Designing an antibody against a Bosea demethylmenaquinone methyltransferase

How does an antibody settle onto a surface where acids, bases and nonpolar groups lie side by side? A charge that suits one neighbor may repel the next, and burying a polar group costs it its water. That is the problem posed by our target, demethylmenaquinone methyltransferase from Bosea. All structures and binding effects here are predictions from modelled interfaces, not measurements.

The target sequence is: MMPKDPAAEIKPATTLELCAMFGPYARVLPPLFDYTAAKTFVGPASILKVSGGRERLNLALLKHCADHVVIIDGRHLAPFGIVGPTEVASAVTGKCRALLVFGSVFDVGKLAKEKILPVHALDNGPHVLRDEGGKVEAAYLDCAAGLITHDFYITGDADGIVAVRQEQMQAHFPVR

We start from this antibody Fv: VH: QVQLQESGPGLVKPSQTLSLTCSFSGFSSSKDYYALGWIRQPSGKGLEWLAYIDTEGVPLYNPSLKSRLTISKDTSKNQVSLKITSVTAADTAVYFCARRGSLFIDYWGQGTLVTVSS VL: DIQMTQSTSSLSASVGDRVTITCRASQRINSYLAWYQQKPGKAVKLLIYYADDLQSGVPSRFSGSGSGTDYTLTISSLQQEDFATYFCQQADRRPYTFGQGTKLEIK

In silico complex, binder last:
């Protein structure tokens, strides 16, 4: 059963179970590559749009995203990597539950050693967005799965990543 | 040039249904995400969030009032409406139409007073 | 429900003063916090969002700070037009609750 506090611990459901239960209300996110040793996650969504540099992103991950699955939209910054070891360390310290990067990551040899934090991204490469400055805004994600907002829970496992609105998760209505 | 204008009955008798309408204009024709909703303020008291409805037509309600609230949107008329059933004197308040951008209310209407009185 | 507490209901200050208004959440809200200004007869105005980001068109004398459960609004040099009631609101989880308000009176 879903807790009243969306950040509180919930019983895990697999992405397969969510899709069976919620049918068309379960939004399957576009494929992302898996970059760390941590494999499963669940939590309320926090959606950030990043521009300019990584400094503000590090601050947000450290201070503003505890107990959330963080979606980072940096698609407009291609080919520059926006998440690497520093950002992962900030997110681990800030108690983020996962990073879903709609953009590029870097230093993937180091990311592969991370055992606490799931990190998924569109791709990776050796171009790195500068570390100083930047801007982070609370946002929404308009992607192939449809609209994803702060009002969603995000679940990920080996079969993929699924978003369901928090109100629907909390109601636990049967899927026909 | 976002504009939000509330329209309400002014006076409603106890146990009846309060109906509010907000006309909105000046929004971009783009597919930007937003939600429209209602906040109320009893005289001399704090603000209380009632409901939002988003661009996909999905409502969100204050859980303590959910059984009495219905929010709806008519995009052809650029209107959002709220109904509150079984009203009492505690529902006397100024009612504000509001627009939530991604998370926070960036535009408020001027408010309309609704008095619940016999 | 997350209770938002503004411990000071009324505050008197003079033009030119530095004023700080506080807001405490009963639980962590991850900086999903806004500050609003309400004046009689006028539409409510967003001042600060995401705890410390200044809304477009708001004078730079307004600033926000805080994280976790403790947040503040600061007016660095109070002006006559700043006479108003100030509310915080959390946007982390439903119901999206407001503080009780702090009425700022200019002497």
């Amino acid at each position: 059963m879903m807790p009243k506090d969306p950040a509180a611990e919930i019983k895990p459901a697999t992405t397969l179970e969510l899709c069976a239960m919620f049918g068309p209300y379960a939004r399957v996110l576009p494929p992302l590559f898996d970059y760390t040793a941590a494999k499963t996650f669940v939590g309320p969504a926090s959606i950030l749009k990043v521009s300019g540099g990584r400094e503000r992103l590090n601050l947000a991950l450290l201070k503003h995203c505890a107990d959330h699955v963080v979606i980072i939209d940096g698609r407009h910054l291609a080919p520059f990597g926006i998440v690497g070891p520093t950002e992962v360390a900030s997110a681990v310290t800030g108690k983020c539950r996962a990073l879903l990067v709609f953009g590029s990551v870097f230093d993937v040899g180091k990311l592969a050693k991370e055992k606490i934090l799931p990190v998924h991204a569109l791709d990776n490469g050796p171009h790195v967005l500068r570390d100083e400055g930047g801007k982070v805004e609370a946002a929404y994600l308009d992607c192939a799965a449809g609209l994803i907002t702060h009002d969603f829970y995000i679940t990920g496992d080996a079969d993929g990543i699924v978003a369901v609105r928090q109100e629907q998760m909390q109601a636990h209505f049967p899927v026909r | 040039q976002v504009q939000l204008q509330e329209s309400g009955p002014g006076l409603v008798k106890p146990s009846q249904t309060l109906s509010l309408t907000c006309s909105f204009s000046g929004f971009s024709s783009s597919k930007d995400y937003y939600a429209l909703g209602w906040i109320r303020q009893p005289s001399g008291k704090g603000l209380e969030w009632l409901a939002y409805i988003d661009t996909e037509g999905v409502p969100l309600y204050n859980p303590s009032l959910k059984s009495r609230l219905t929010i709806s949107k008519d995009t052809s008329k650029n209107q959002v409406s709220l109904k509150i059933t079984s009203v009492t004197a505690a529902d006397t308040a100024v009612y504000f139409c509001a627009r939530r951008g991604s998370l926070f209310i960036d535009y408020w209407g001027q408010g309309t007073l609704v008095t619940v009185s016999s | 429900d997350i209770q938002m507490t503004q411990s000071t209901s009324s505050l008197s200050a003079s033009v030119g003063d530095r004023v700080t208004i506080t807001c405490r959440a009963s639980q962590r809200i991850n900086s999903y916090l806004a500050w609003y200004q309400q004046k009689p007869g006028k539409a409510v105005k967003l001042l600060i969002y995401y705890a410390d980001d200044l809304q477009s068109g708001v004078p730079s004398r307004f600033s926000g700070s805080g994280s976790g459960t403790d947040y503040t609004l600061t007016i660095s040099s109070l002006q006559q037009e700043d006479f108003a009631t100030y509310f915080c609101q959390q946007a982390d989880r439903r119901p999206y609750t407001f503080g009780q308000g702090t009425k700022l009176e200019i002497k």

Binder residues carry HC or LC, for heavy or light chain, and all others belong to the target. Numbering is sequential along each chain, following no antibody scheme.

We begin in CDR-H3, where HC L103V increases the predicted affinity. Valine rests against target Ala138 and His150, as leucine does, while the backbone of LC Ala91 gains a hydrogen bond to His150. Perhaps the shorter side chain lets the neighboring loop settle closer. We carry this mutation forward.

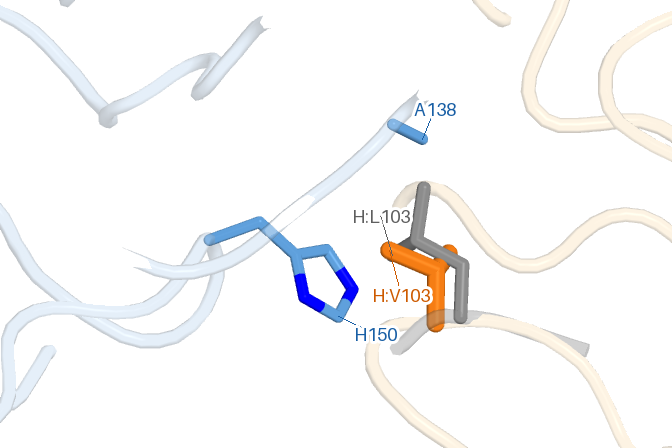
HC L103V beside target Ala138 and His150, with the old side chain gray, the new one orange and target residues blue. Dashes in these pictures mark polar contacts in a single prediction; the discussion ignores those that don't recur across predictions.

The predicted effect of HC L60D, judged against the best design so far, is a reduction in binding. This CDR-H2 leucine lies against target Glu167. Aspartate instead puts a negative charge near target Asp151, and LC Arg94 loses its salt bridge to Glu167. Repulsion is a likely cause, and leucine stays.

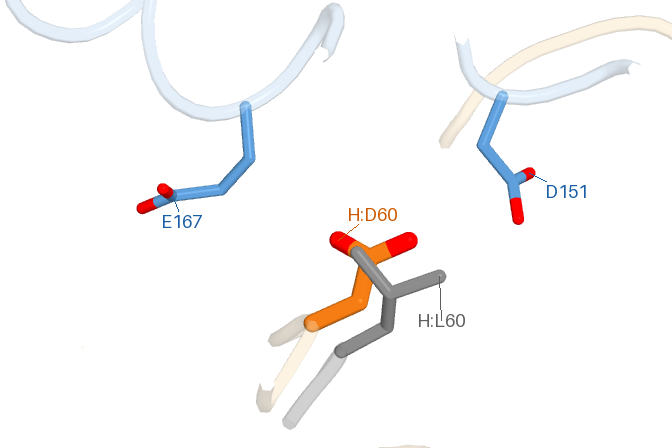
HC L60D with target Asp151 and Glu167.

With HC V103I, modelled binding comes out far weaker. Isoleucine still meets target Ala138 and His150, although LC Arg28 loses contact with target Ala66. The contacts hardly explain so large a drop, but space may be tight, since leucine and isoleucine are both a carbon larger than the valine we keep.

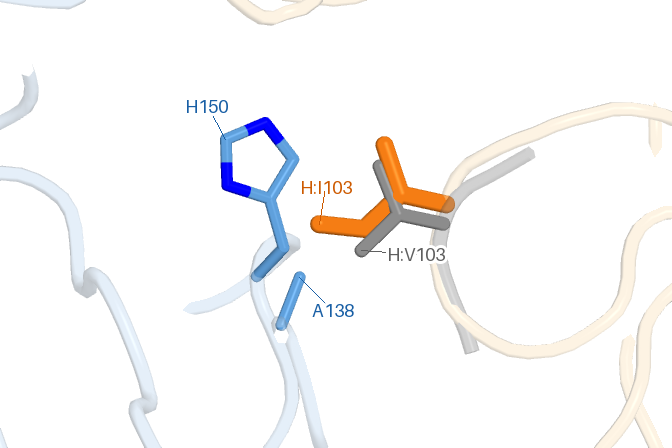
HC V103I with target Ala138 and His150.

The HC L60R mutation sharply decreases the predicted affinity. Arginine turns leucine's contact with target Glu167 into a salt bridge, but also approaches the positive Arg165. HC Lys66 loses its own bridge to Glu167 and HC Val58 leaves Arg165, though LC Arg94 gains a bridge to Asp151. Either charge at this position seems to meet a repelling neighbor, and we retain leucine.

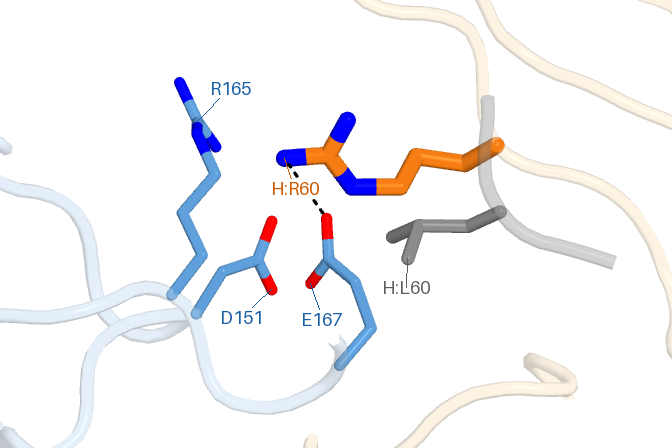
HC L60R with target Asp151, Arg165 and Glu167.

The joint effect of HC K31D and HC V103M is a large reduction in computed binding. Beforehand, the CDR-H1 lysine only grazes target Tyr140, and valine sits against Ala138 and His150. Afterward, the antibody cannot be placed reliably, so there are no new contacts to interpret. We drop the pair without blaming either mutation alone.

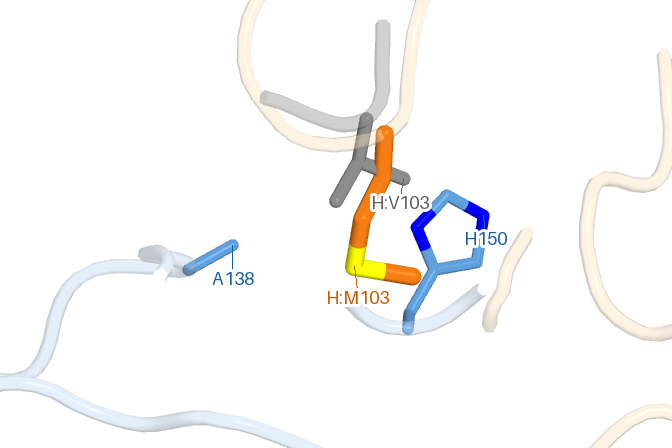
HC V103M with target Ala138 and His150.

With LC A91Y, in CDR-L3, binding is predicted to be far weaker than for the best design so far. Alanine's backbone hydrogen bond to target His150 gives way to a glancing contact. LC Tyr32 gains interactions with target His64 and His68, but LC Arg28 loses Ala66, and LC Asn30 loses Cys65 and His68. The bulky ring probably disturbs how the light chain sits, and alanine remains.

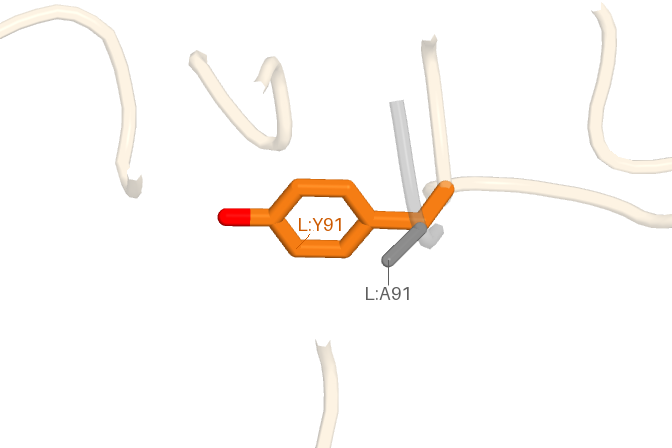
LC A91Y, with no target residue near enough to be drawn.

In CDR-H1, HC D32G leaves the expected affinity about unchanged. Aspartate and glycine both merely brush target Tyr140, which suggests that this side chain contributes little in the present design. The variant is not adopted.

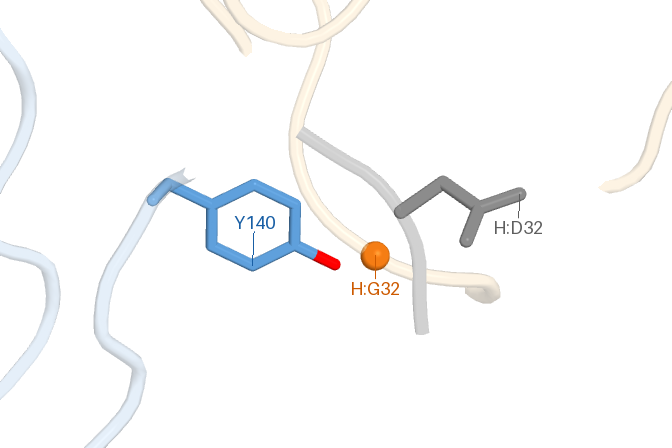
HC D32G with target Tyr140.

For HC E56Y together with HC V103Y, the predicted effect is a large reduction in binding. The CDR-H2 glutamate makes salt bridges to target Arg27 and Arg165 and touches Leu147. Tyrosine cannot supply that charge, and a ring replacing valine may crowd Ala138 and His150. Either could matter, but this variant yields no trustworthy bound structure, and we set it aside.

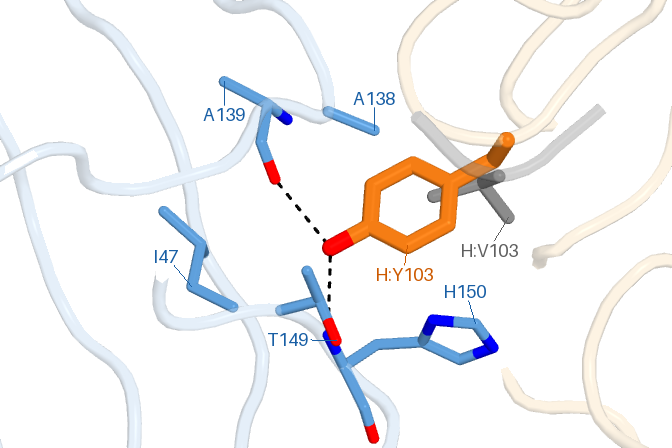
HC V103Y with target Ile47, Ala138, Ala139, Thr149 and His150.

With HC V58Y, in CDR-H2, modelled binding comes out stronger. Valine contacts only target Arg165. Tyrosine preserves that contact, reaches Gln168 and hydrogen bonds to Glu167. A neutral ring with a polar tip appears well suited to this patch of mixed charge, and the variant becomes the best design so far.

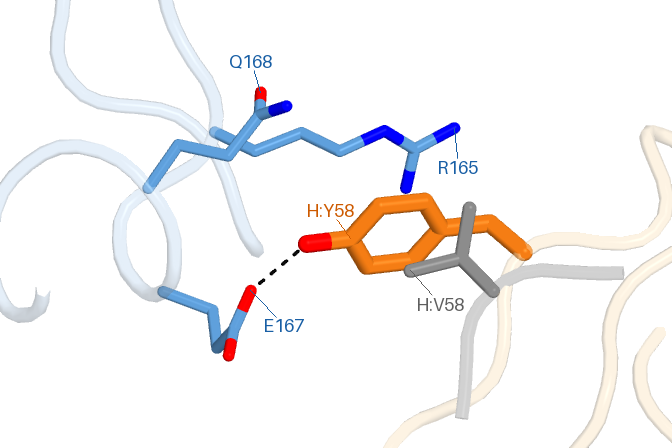
HC V58Y with target Arg165, Glu167 and Gln168.

Combining HC Y58T with LC R94T greatly decreases the predicted affinity. HC Thr58 still touches target Arg165 but gives up Glu167 and Gln168. In CDR-L3, LC Thr94 trades a salt bridge with Glu167 for hydrogen bonds to Gln166 and Gln170, while LC Asp92 gains one to His68. Loosening the hold on Glu167 from both chains may be the cost, though we cannot apportion it. Neither mutation is kept.

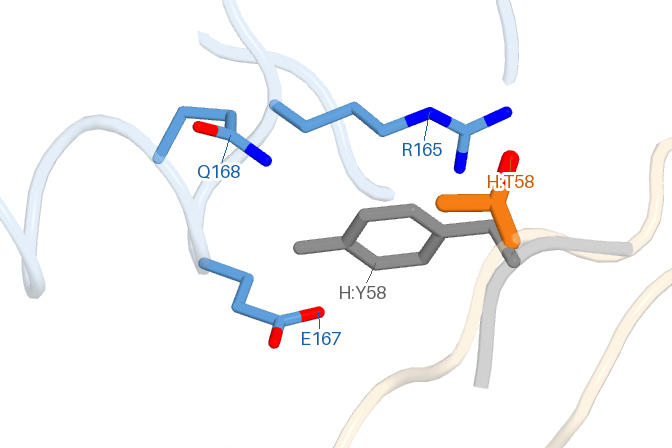
HC Y58T with target Arg165, Glu167 and Gln168.

The computed effect of HC D32A on binding is neutral. Alanine makes fuller contact with target Tyr140 than aspartate does, but to no evident benefit, so aspartate stays.

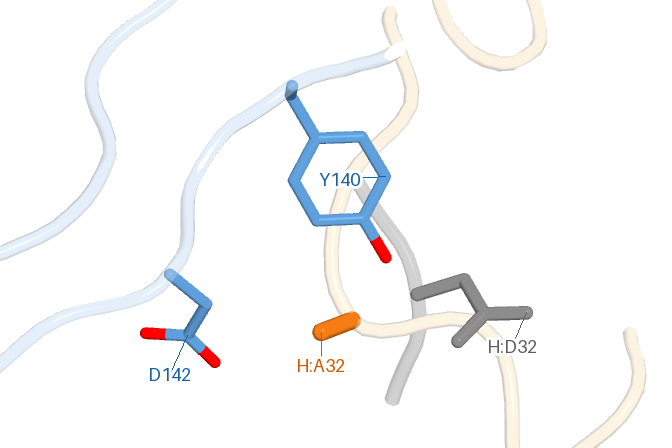
HC D32A with target Tyr140 and Asp142.

With HC S30T and LC D92Y, predicted binding comes out stronger than for the best design so far. The CDR-H1 position has no consistent target contact as serine or threonine. In CDR-L3, aspartate only skims target His68 and His150, whereas tyrosine lies against His68, hydrogen bonds to it, and bonds through its own backbone to His150.

The heavy chain's contacts shift too. HC Tyr33 leaves target Tyr140, Leu147 and Thr149, HC Tyr34 takes over Tyr140, HC Asp54 meets Leu147, and HC Glu56 hydrogen bonds to that leucine's backbone. The new tyrosine is a tempting explanation, but neither mutation is tested alone. Both go forward.

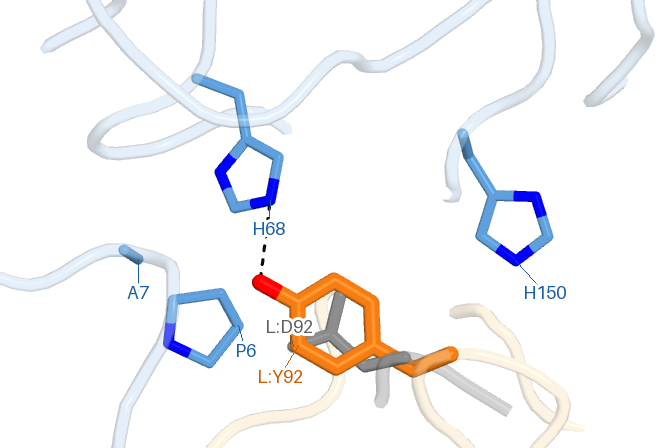
LC D92Y with target Pro6, Ala7, His68 and His150.

In this new background, HC D32G decreases the predicted affinity. Aspartate now has no lasting target contact, and glycine only grazes Tyr140. Yet HC Tyr33 returns to Tyr140 and Leu147, replacing HC Tyr34 and HC Asp54, while HC Ser102 gains a hydrogen bond to the backbone of target Ala138. Glycine's flexibility may undo a loop arrangement that is absent when the same mutation proves neutral. We keep aspartate.

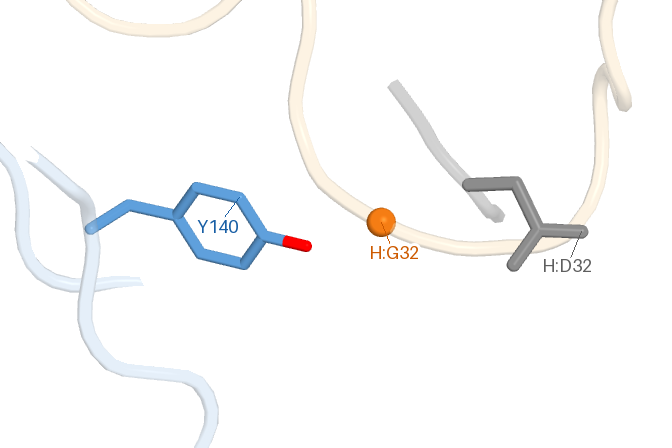
HC D32G with target Tyr140.

The expected effect of HC Y34V, also in CDR-H1, is a large reduction in binding. Tyrosine leans on target Tyr140, while valine finds no regular partner, probably for lack of reach. HC Tyr33 picks up Tyr140 and Asp142, and HC Arg100 bridges to Asp151. However, HC Tyr58 loses its hydrogen bond to Gln168, HC Val103 its contact with Ala139, and LC Arg28 its bridge to Asp5. Tyrosine stays.

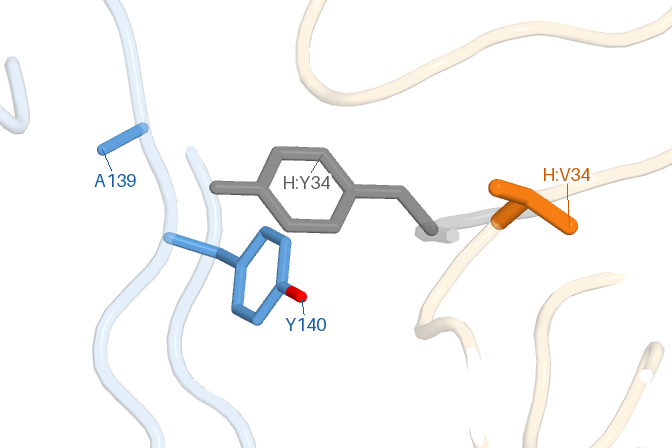
HC Y34V with target Ala139 and Tyr140.

The best design overall therefore carries HC S30T, HC V58Y, HC L103V and LC D92Y. It is predicted to bind far better than the start, with a confidently modelled interface.

Its sequence is: VH: QVQLQESGPGLVKPSQTLSLTCSFSGFSSTKDYYALGWIRQPSGKGLEWLAYIDTEGYPLYNPSLKSRLTISKDTSKNQVSLKITSVTAADTAVYFCARRGSVFIDYWGQGTLVTVSS VL: DIQMTQSTSSLSASVGDRVTITCRASQRINSYLAWYQQKPGKAVKLLIYYADDLQSGVPSRFSGSGSGTDYTLTISSLQQEDFATYFCQQAYRRPYTFGQGTKLEIK

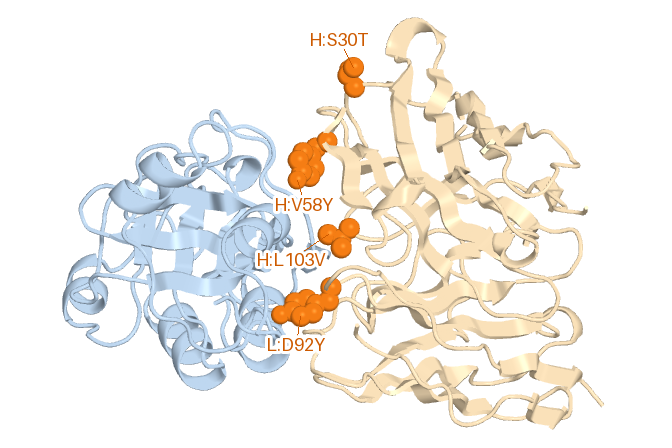
The whole final complex, with the target pale blue, the binder pale orange and side chains that differ from the start as orange spheres.

So what does this target want? The predictions favor a compact valine at HC 103 against target Ala138, Ala139 and His150, and a small alanine at LC 91 whose backbone reaches His150. They favor tyrosine at HC 58 across Arg165, Glu167 and Gln168, at HC 34 against Tyr140 and, in company with HC Thr30, at LC 92 against His68.

The favored interface also matches charges: HC Asp54 and HC Glu56 face the target's arginines, HC Lys66 and LC Arg94 face Glu167, and LC Arg28 faces Asp5 and Asp67. The predictions argue against charging HC Leu60, enlarging HC Val103 or LC Ala91, giving up the bonds to Glu167, or placing glycine at HC 32 once HC Tyr34 engages the target.